The target is a bacterial protein of the isocitrate lyase/phosphoenolpyruvate mutase family, and the binder is a nanobody, numbered sequentially along its chain.

Target: MNANPFASAILSKPGLLRIPNAWDAASARRVVSAGAPLLATTSAGVSWSLGLSDGEALTATQAIQRTIEIRRVCPGTPLSVDIERGYSSSPSDVADLVDALVLAGVSSINIEDGHDTPAALASKIAAIRSRHDRSSLFINARTDVYLLGLAASGGRASEAISRALTYTDAGCDGLFVPGVTDAGEIEAIATSIAVPLNVMALPGLPGIKELEKLGVRRLTAGPGLAIAAYARCEELAGEFMSGNLNGLWAARVDFATMNA

Starting nanobody: QVQLVESGGGLVQAGGSLRLSCAASGSISGINFKGWYRQAPGKERELVAAITSSGRTIYADSVKGRFTISRDNAKNTVYLQMNSLKPEDTAVYYCNFVNNDRSGSSWGSYFYWGKGTPVTVSS

Predicted complex (target, then binder):
């Protein structure tokens, strides 16, 4: 079987994979330099770097362009792209977008239901899968049940599990449930589904060893690295405005490294 | 091979109760999830209730407070007590047992489904 390298890493090796998120070419280089074996994007970080709010301000054209820039600087690292809800309600339009991403060298996508029905996302997944088999593309189906409160707090695990069945039947290779942090709920989701579970780093999330024990396969940082980077930028700018220059020379990464 | 056999379905008036049972035959060592799904005509199959090996229970919003899942590990059986039944609960109910073994270099998961037991709730 000609498994793509992104799928191979997730499906063929034991343990919990940590996959950090980048949002532009520079952050992608830094993430890979830090030892990331796989790379994922965050649409929130992409949007913020363009001066846009997260949530549907980004266009398909902008997402493709950012992907090309990231692919160019990290050509040997398997890449997963966050395409939000696919930038169209039409499954064939979403599949056209994914054709462009695969042509650009993308090995995996995250695609989400947001406020759309499970059937709407399932139709998009099926359209994508009809054009790209599992050896060419890993489809990570994201459900926003927790982030958007799409069920009462006591029923969110059950709703996520039901949606996972629908998305797996449609052809996804993984399930991403950002916002879940309760260990019992994580266990129930991880043990019920046929595909590897991805969770997002958030306050209150169980530690790495516990997540692995609960059956989580993939841990991602969501927008966390982007937020931390821009927060550090603001902190250093404030120190600069107050006359403290020392923070500028404390960085572990120098001009030559950034300019390489 | 493991076979799951559901029983206890049938026709019941709204407000009534039913108790579903799911008995496993064969070797079921390593099961870490036991659940009840249902599928109404024209609808997707949905999780109704589940119990994990640690004893954690999960319920759909639509049944919370009315349905109770329980298990008898000695008999390899899981039960669904369904109280205060509504016409909206009409569906075929499926038992599901899952063994997730993801150790080593292969992805190993075994999913066992029953054939389903129909439940009809008349108004």
């Amino acid at each position: 079987m000609n498994a793509n390298p992104f799928a191979s890493a997730i499906l063929s090796k034991p343990g919990l994979l940590r996959i950090p998120n980048a949002w532009d070419a520079a952050s992608a280089r830094r993430v890979v330099s830090a030892g990331a074996p796989l790379l994922a994007t965050t649409s929130a970080g992409v949007s913020w770097s363009l001066g846009l709010s997260d949530g549907e301000a980004l266009t398909a054209t902008q997402a493709i362009q950012r992907t090309i820039e990231i692919r160019r600087v990290c050509p040997g690292t398997p890449l997963s792209v966050d395409i939000e809800r696919g930038y169209s309600s039409s499954p064939s339009d979403v599949a056209d977008l994914v054709d462009a991403l695969v042509l650009a060298g993308v090995s995996s996508i995250n695609i989400e239901d947001g406020h759309d029905t499970p059937a709407a996302l399932a139709s998009k997944i099926a359209a994508i899968r009809s054009r790209h088999d599992r050896s060419s593309l890993f489809i990570n189906a994201r459900t926003d049940v927790y982030l958007l409160g799409l069920a009462a707090s006591g029923g969110r695990a059950s709703e996520a599990i039901s949606r996972a069945l629908t998305y797996t039947d449609a052809g996804c290779d993984g399930l991403f449930v950002p916002g879940v942090t309760d260990a019992g709920e994580i266990e129930a989701i991880a043990t019920s589904i046929a595909v590897p579970l991805n969770v997002m780093a958030l306050p209150g999330l169980p530690g790495i060893k516990e997540l692995e024990k609960l059956g989580v396969r993939r841990l991602t940082a969501g927008p966390g690295l982007a937020i931390a980077a821009y927060a550090r930028c603001e902190e250093l700018a404030g120190e600069f405005m107050s006359g403290n220059l020392n923070g500028l020379w404390a960085a572990r990464v120098d001009f030559a490294t950034m300019n390489a | 091979q493991v076979q799951l056999v559901e029983s206890g379905g049938g026709l019941v008036q709204a407000g009534g109760s039913l108790r579903l049972s799911c008995a496993a035959s064969g070797s079921i060592s390593g099961i870490n999830f036991k659940g009840w799904y249902r599928q109404a005509p024209g609808k997707e199959r949905e999780l109704v209730a589940a119990i994990t090996s640690s004893g954690r229970t999960i319920y759909a919003d639509s049944v919370k407070g009315r349905f109770t899942i329980s298990r008898d590990n000695a008999k390899n059986t899981v039960y669904l007590q369904m109280n205060s039944l509504k016409p909206e609960d009409t569906a075929v109910y499926y038992c599901n047992f899952v063994n997730n073994d993801r150790s080593g270099s292969s992805w190993g998961s075994y999913f066992y489904w029953g054939k389903g037991t129909p439940v009809t709730v008349s108004s």

The site spans the target's helical stretches around S158–L165 and G184–S192, the loop I193–P196, and a patch near L11. It offers small hydrophobic surfaces, acidic side chains and exposed backbone. All structures and outcomes here are computed predictions, judged at the interface, rather than measurements.

## Round 1: CDR3 position 106

With S106Y, the nanobody is expected to be a stronger binder and becomes the parent. The serine only grazes target L11, and the tyrosine makes no steady contact. Binder W107 even loses its packing against target P196 and R217, so the contacts do not explain the gain.

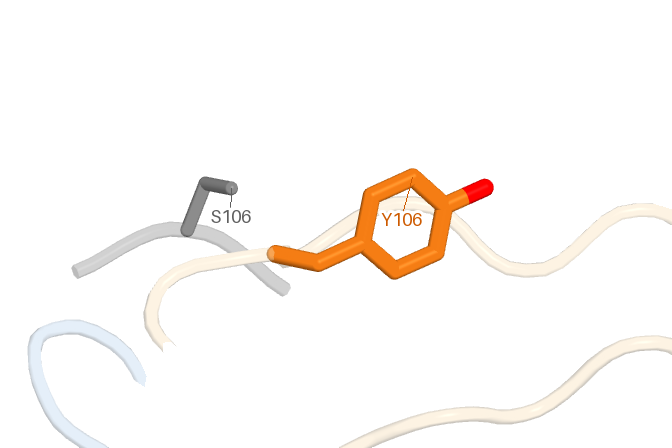
S106Y, with no target residue close enough to draw; close-ups show old side chains gray, new ones orange and target residues blue. Here and below, any dashes link polar atoms that lie close in one sampled model; the text counts only contacts that most of the models share.

## Round 2: all three CDRs

F33Y+R56L+G104A scores far below the parent, with no reliable binding arrangement. In the parent, F33 rests on target T191 and S192, while R56 forms salt bridges with target D182 and E185. Leucine cannot pair with these acids, a plausible cost, though the other mutations may contribute.

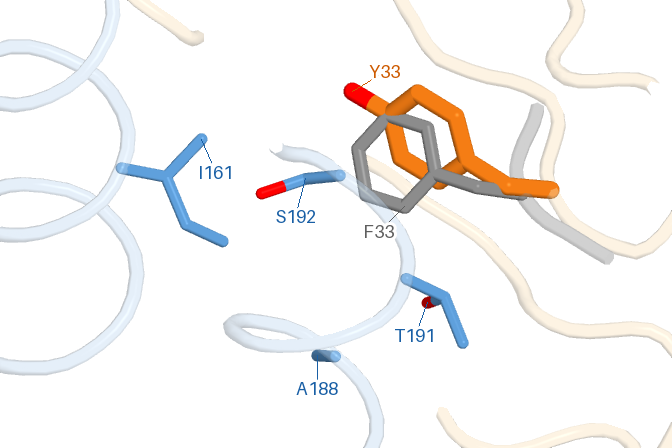
F33Y overlaid on the parent's pose, near target I161, A188, T191 and S192.

## Round 3: three aromatic substitutions

S54F+Y59F+S103Y is expected to be a much weaker binder, and no convincing complex emerges. Binder Y59 and S103 only skim the target, but S54 hydrogen-bonds to target E187. Phenylalanine cannot supply that bond, making it a likely suspect.

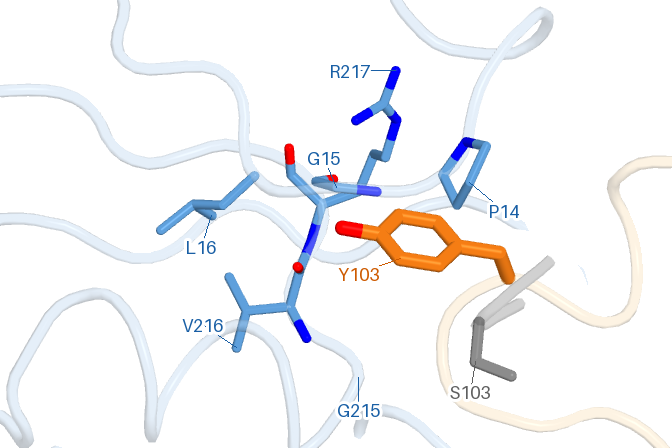
S103Y overlaid on the parent's pose, near target P14, G215 and R217.

## Round 4: three polar positions

T52S+S54R+N100V also scores far below the parent, leaving the pose uncertain. Valine lacks the amide with which binder N100 bonds to the backbone of target A190 and I193. Serine offers less packing than T52 against target E187 and A188, and arginine, despite complementing E187 in charge, may be too long for position 54.

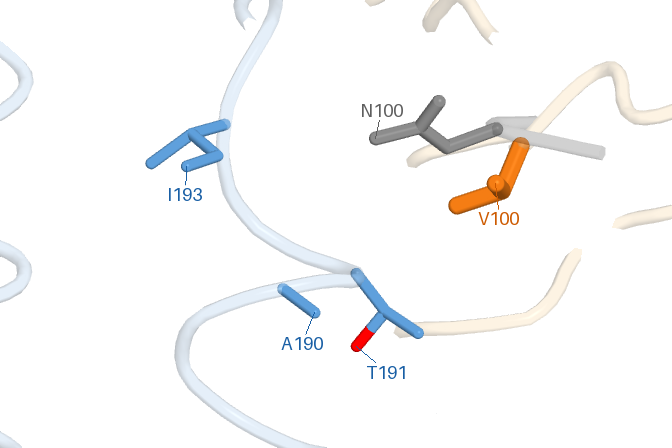
N100V overlaid on the parent's pose, near target A190, T191 and I193.

## Round 5: CDR1 and CDR2

F33N+T52W+R56S yields what is expected to be a far weaker binder. The new N33 and W52 both hydrogen-bond to target T191, but the F33 ring packing, the R56 salt bridges and the bond from binder S54 to target E187 all disappear. The new bonds apparently cannot repay those losses.

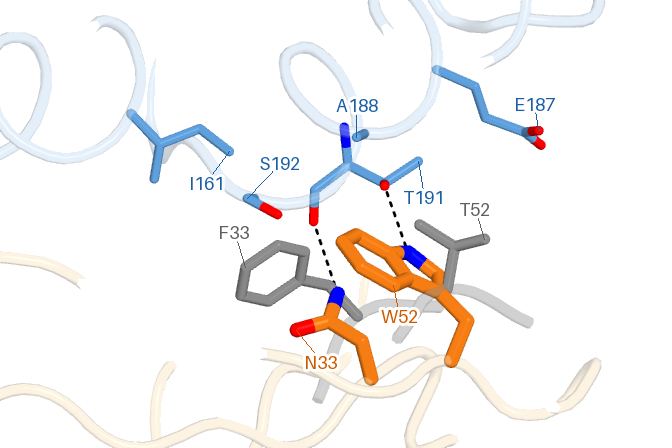
T52W and F33N beside target E187, A188, T191 and S192.

## Round 6: positions 57, 109 and 111

T57I+S109A+F111R scores above the parent and replaces it. Binder A109 packs against target A194, where serine made no steady contact. F111 lay on target S192–A194, whereas R111 packs against L165 and hydrogen-bonds to the S192 backbone, a job suited to its long stem and polar tip. Binder V98 gains packing on target S192, a few contacts elsewhere lapse, and position 57 stays out of steady contact. No single mutation can be credited.

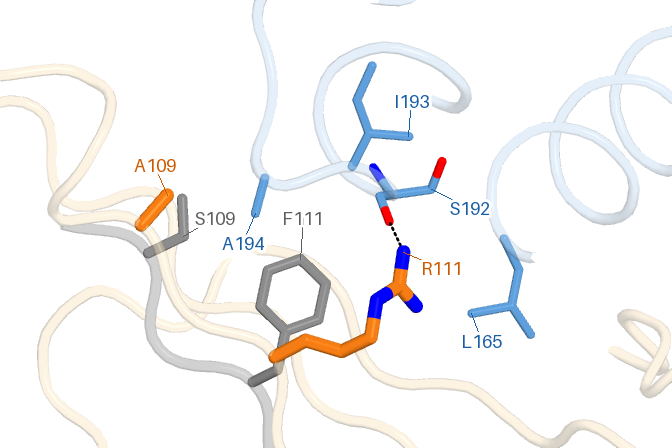
F111R and S109A with target L165, S192, I193 and A194.

## Round 7: positions 56, 100 and 106

R56Y+N100Y+Y106V falls far below the parent, with no dependable pose. It removes the salt bridge from binder R56 to target D182 and the N100 amide that bonds to the target's I193 backbone. It also shrinks Y106, which in this parent lies across target A194–P196 and R217. Any of these could matter.

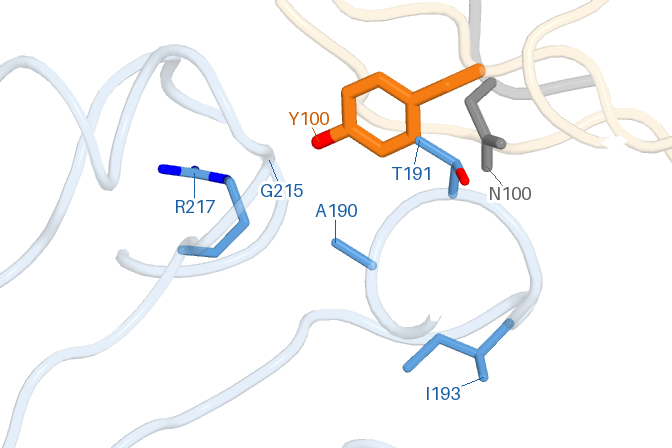
N100Y near target A190, T191, I193 and R217.

## Round 8: CDR2 position 54

S54I alone is expected to make a much weaker binder, and the model cannot place it with confidence. A branched hydrocarbon replaces the hydroxyl that bonds to target E187. Together with the phenylalanine and arginine variants, this suggests that the position needs a small hydrogen-bond donor.

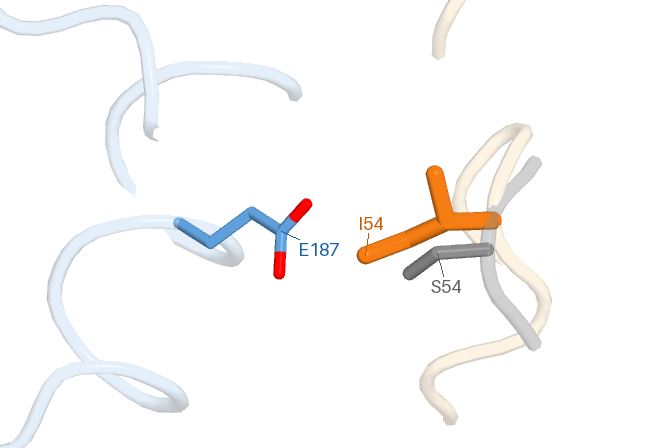
S54I beside target E187.

## Round 9: large side chains in CDR3

Y106R+W107S+R111S scores below the parent. None of the new residues holds a steady contact, so the tyrosine's packing and the R111 bond to target S192 are gone. Binder I58 and D61 gain contacts with target A157 and A152, seemingly too little to compensate.

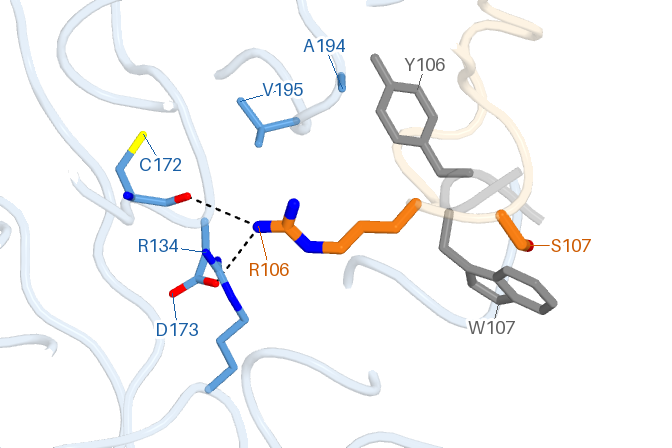
Y106R and W107S, with the old binder overlaid on the new pose, near target D173, A194 and V195.

## Round 10: three reversions

Y106S+A109S+R111F is expected to be a far weaker binder than the parent and has no trustworthy pose. It removes the side chains covering target L165, S192 and A194–P196. Yet this sequence differs from the start only by T57I, so either isoleucine is unhelpful in that setting or the prediction is sensitive to small changes.

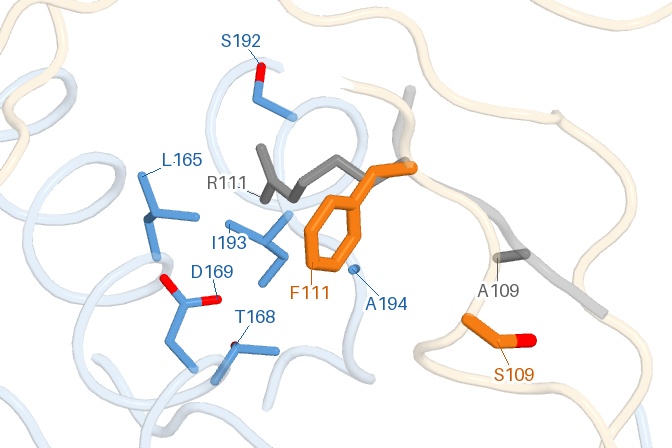
R111F and A109S near target L165, S192, I193 and A194.

## Round 11: positions 100, 105 and 111

N100F+S105T+R111Y scores well below the parent, a large drop. Binder F100 spreads over target T191–A194 and Y111 keeps the packing on L165, but both backbone hydrogen bonds vanish, and T105 remains peripheral. Binder N32, F33 and V98 also lose packing on target T191 or S192. The rings may crowd their neighbours while leaving the backbone unpaired.

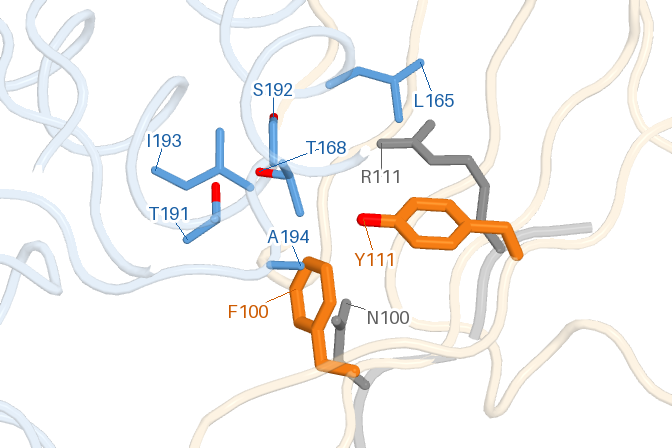
N100F and R111Y, with the old binder overlaid on the new pose, near target L165 and T191–A194.

## Round 12: CDR3 position 98

With V98T, the design is expected to be a much weaker binder, and its placement becomes uncertain. The valine packs on target S192. Threonine has nearly the same shape but swaps a methyl for a hydroxyl, suggesting that this spot needs a nonpolar surface.

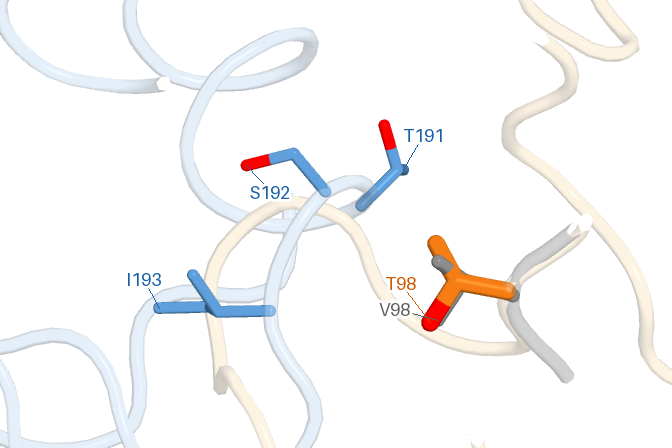
V98T overlaid on the parent's pose, near target T191, S192 and I193.

## Round 13: positions 100, 103 and 105

N100H+S103R+S105G scores above the parent and is carried forward. Binder H100 keeps the packing on target T191 and bonds to the backbone of both A190 and I193, where this parent's asparagine reaches only I193. R103 has no steady contact, and G105 brushes target L11–P14. The compact, polar histidine ring is a plausible source of the gain, but it is not tested alone.

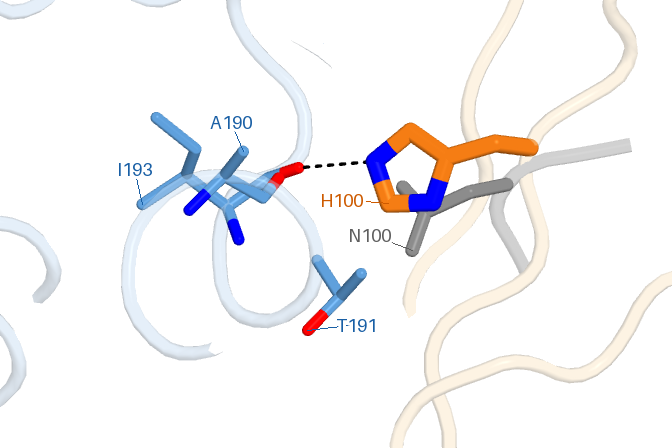
N100H with target A190, T191 and I193.

## Round 14: positions 56, 58 and 105

R56G+I58P+G105Y lands far below the parent, without a credible complex. In the parent, R56 packs on target G184, now without a salt bridge, and I58 on target S158 and A188. Glycine and proline may lose this packing and distort CDR2, while tyrosine adds bulk near target P14.

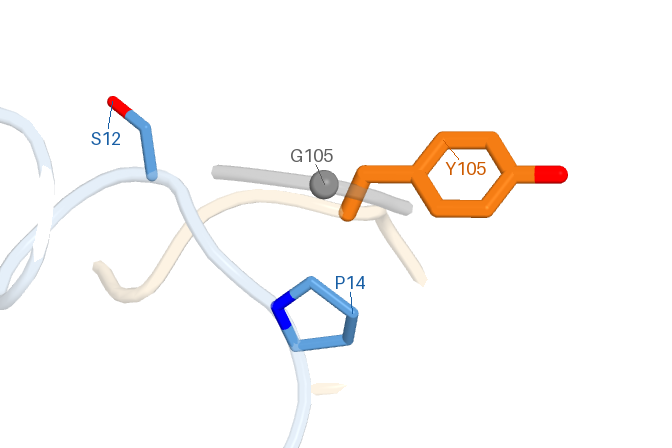
G105Y near target S12 and P14.

## Round 15: CDR3 position 105

G105N scores about level with the parent, which is retained. Like glycine, asparagine only skirts target S12–P14, consistent with a tolerant position at the rim.

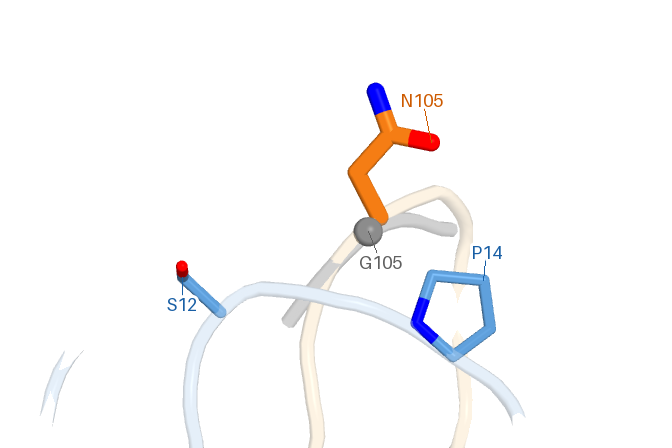
G105N near target S12 and P14.

## What the predictions favor

The best design comes from round 13 and carries T57I+N100H+S103R+S105G+S106Y+S109A+F111R. It is expected to be a far stronger binder than the start, with a confidently predicted interface.

Final nanobody: QVQLVESGGGLVQAGGSLRLSCAASGSISGINFKGWYRQAPGKERELVAAITSSGRIIYADSVKGRFTISRDNAKNTVYLQMNSLKPEDTAVYYCNFVNHDRRGGYWGAYRYWGKGTPVTVSS

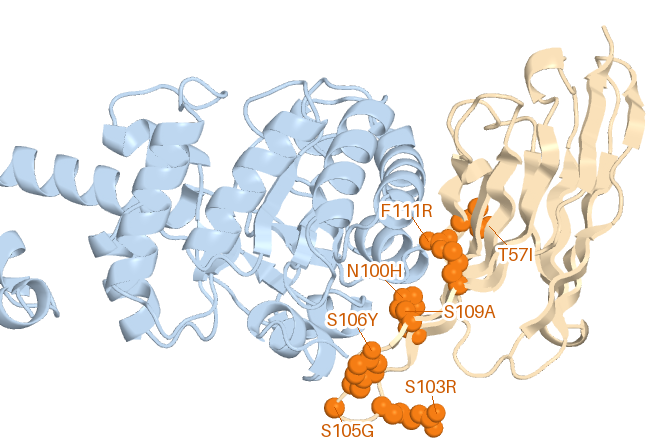
The final complex, with the target pale blue, the binder pale orange and side chains that differ from the start as orange spheres.

The predictions favor hydrogen-bond donors facing the target's A190–I193 backbone, here binder H100 and R111, surrounded by nonpolar packing. Binder F33 and V98 cover target T191 and S192, A109 meets A194, and Y106 and W107 together cover L11 and A194–P196. In CDR2, small, polar S54 pairs with target E187, while R56 and I58 pack along the helices. Framework Y37, R45, L47 and W113 cover target S158–L165.

The clearest changes to avoid, each tested alone, are isoleucine at binder position 54 and threonine at 98. Combined mutations also argue, less firmly, against replacing R56, stripping the large side chains from CDR3, or trading the donors at 100 and 111 for bulky aromatic packing.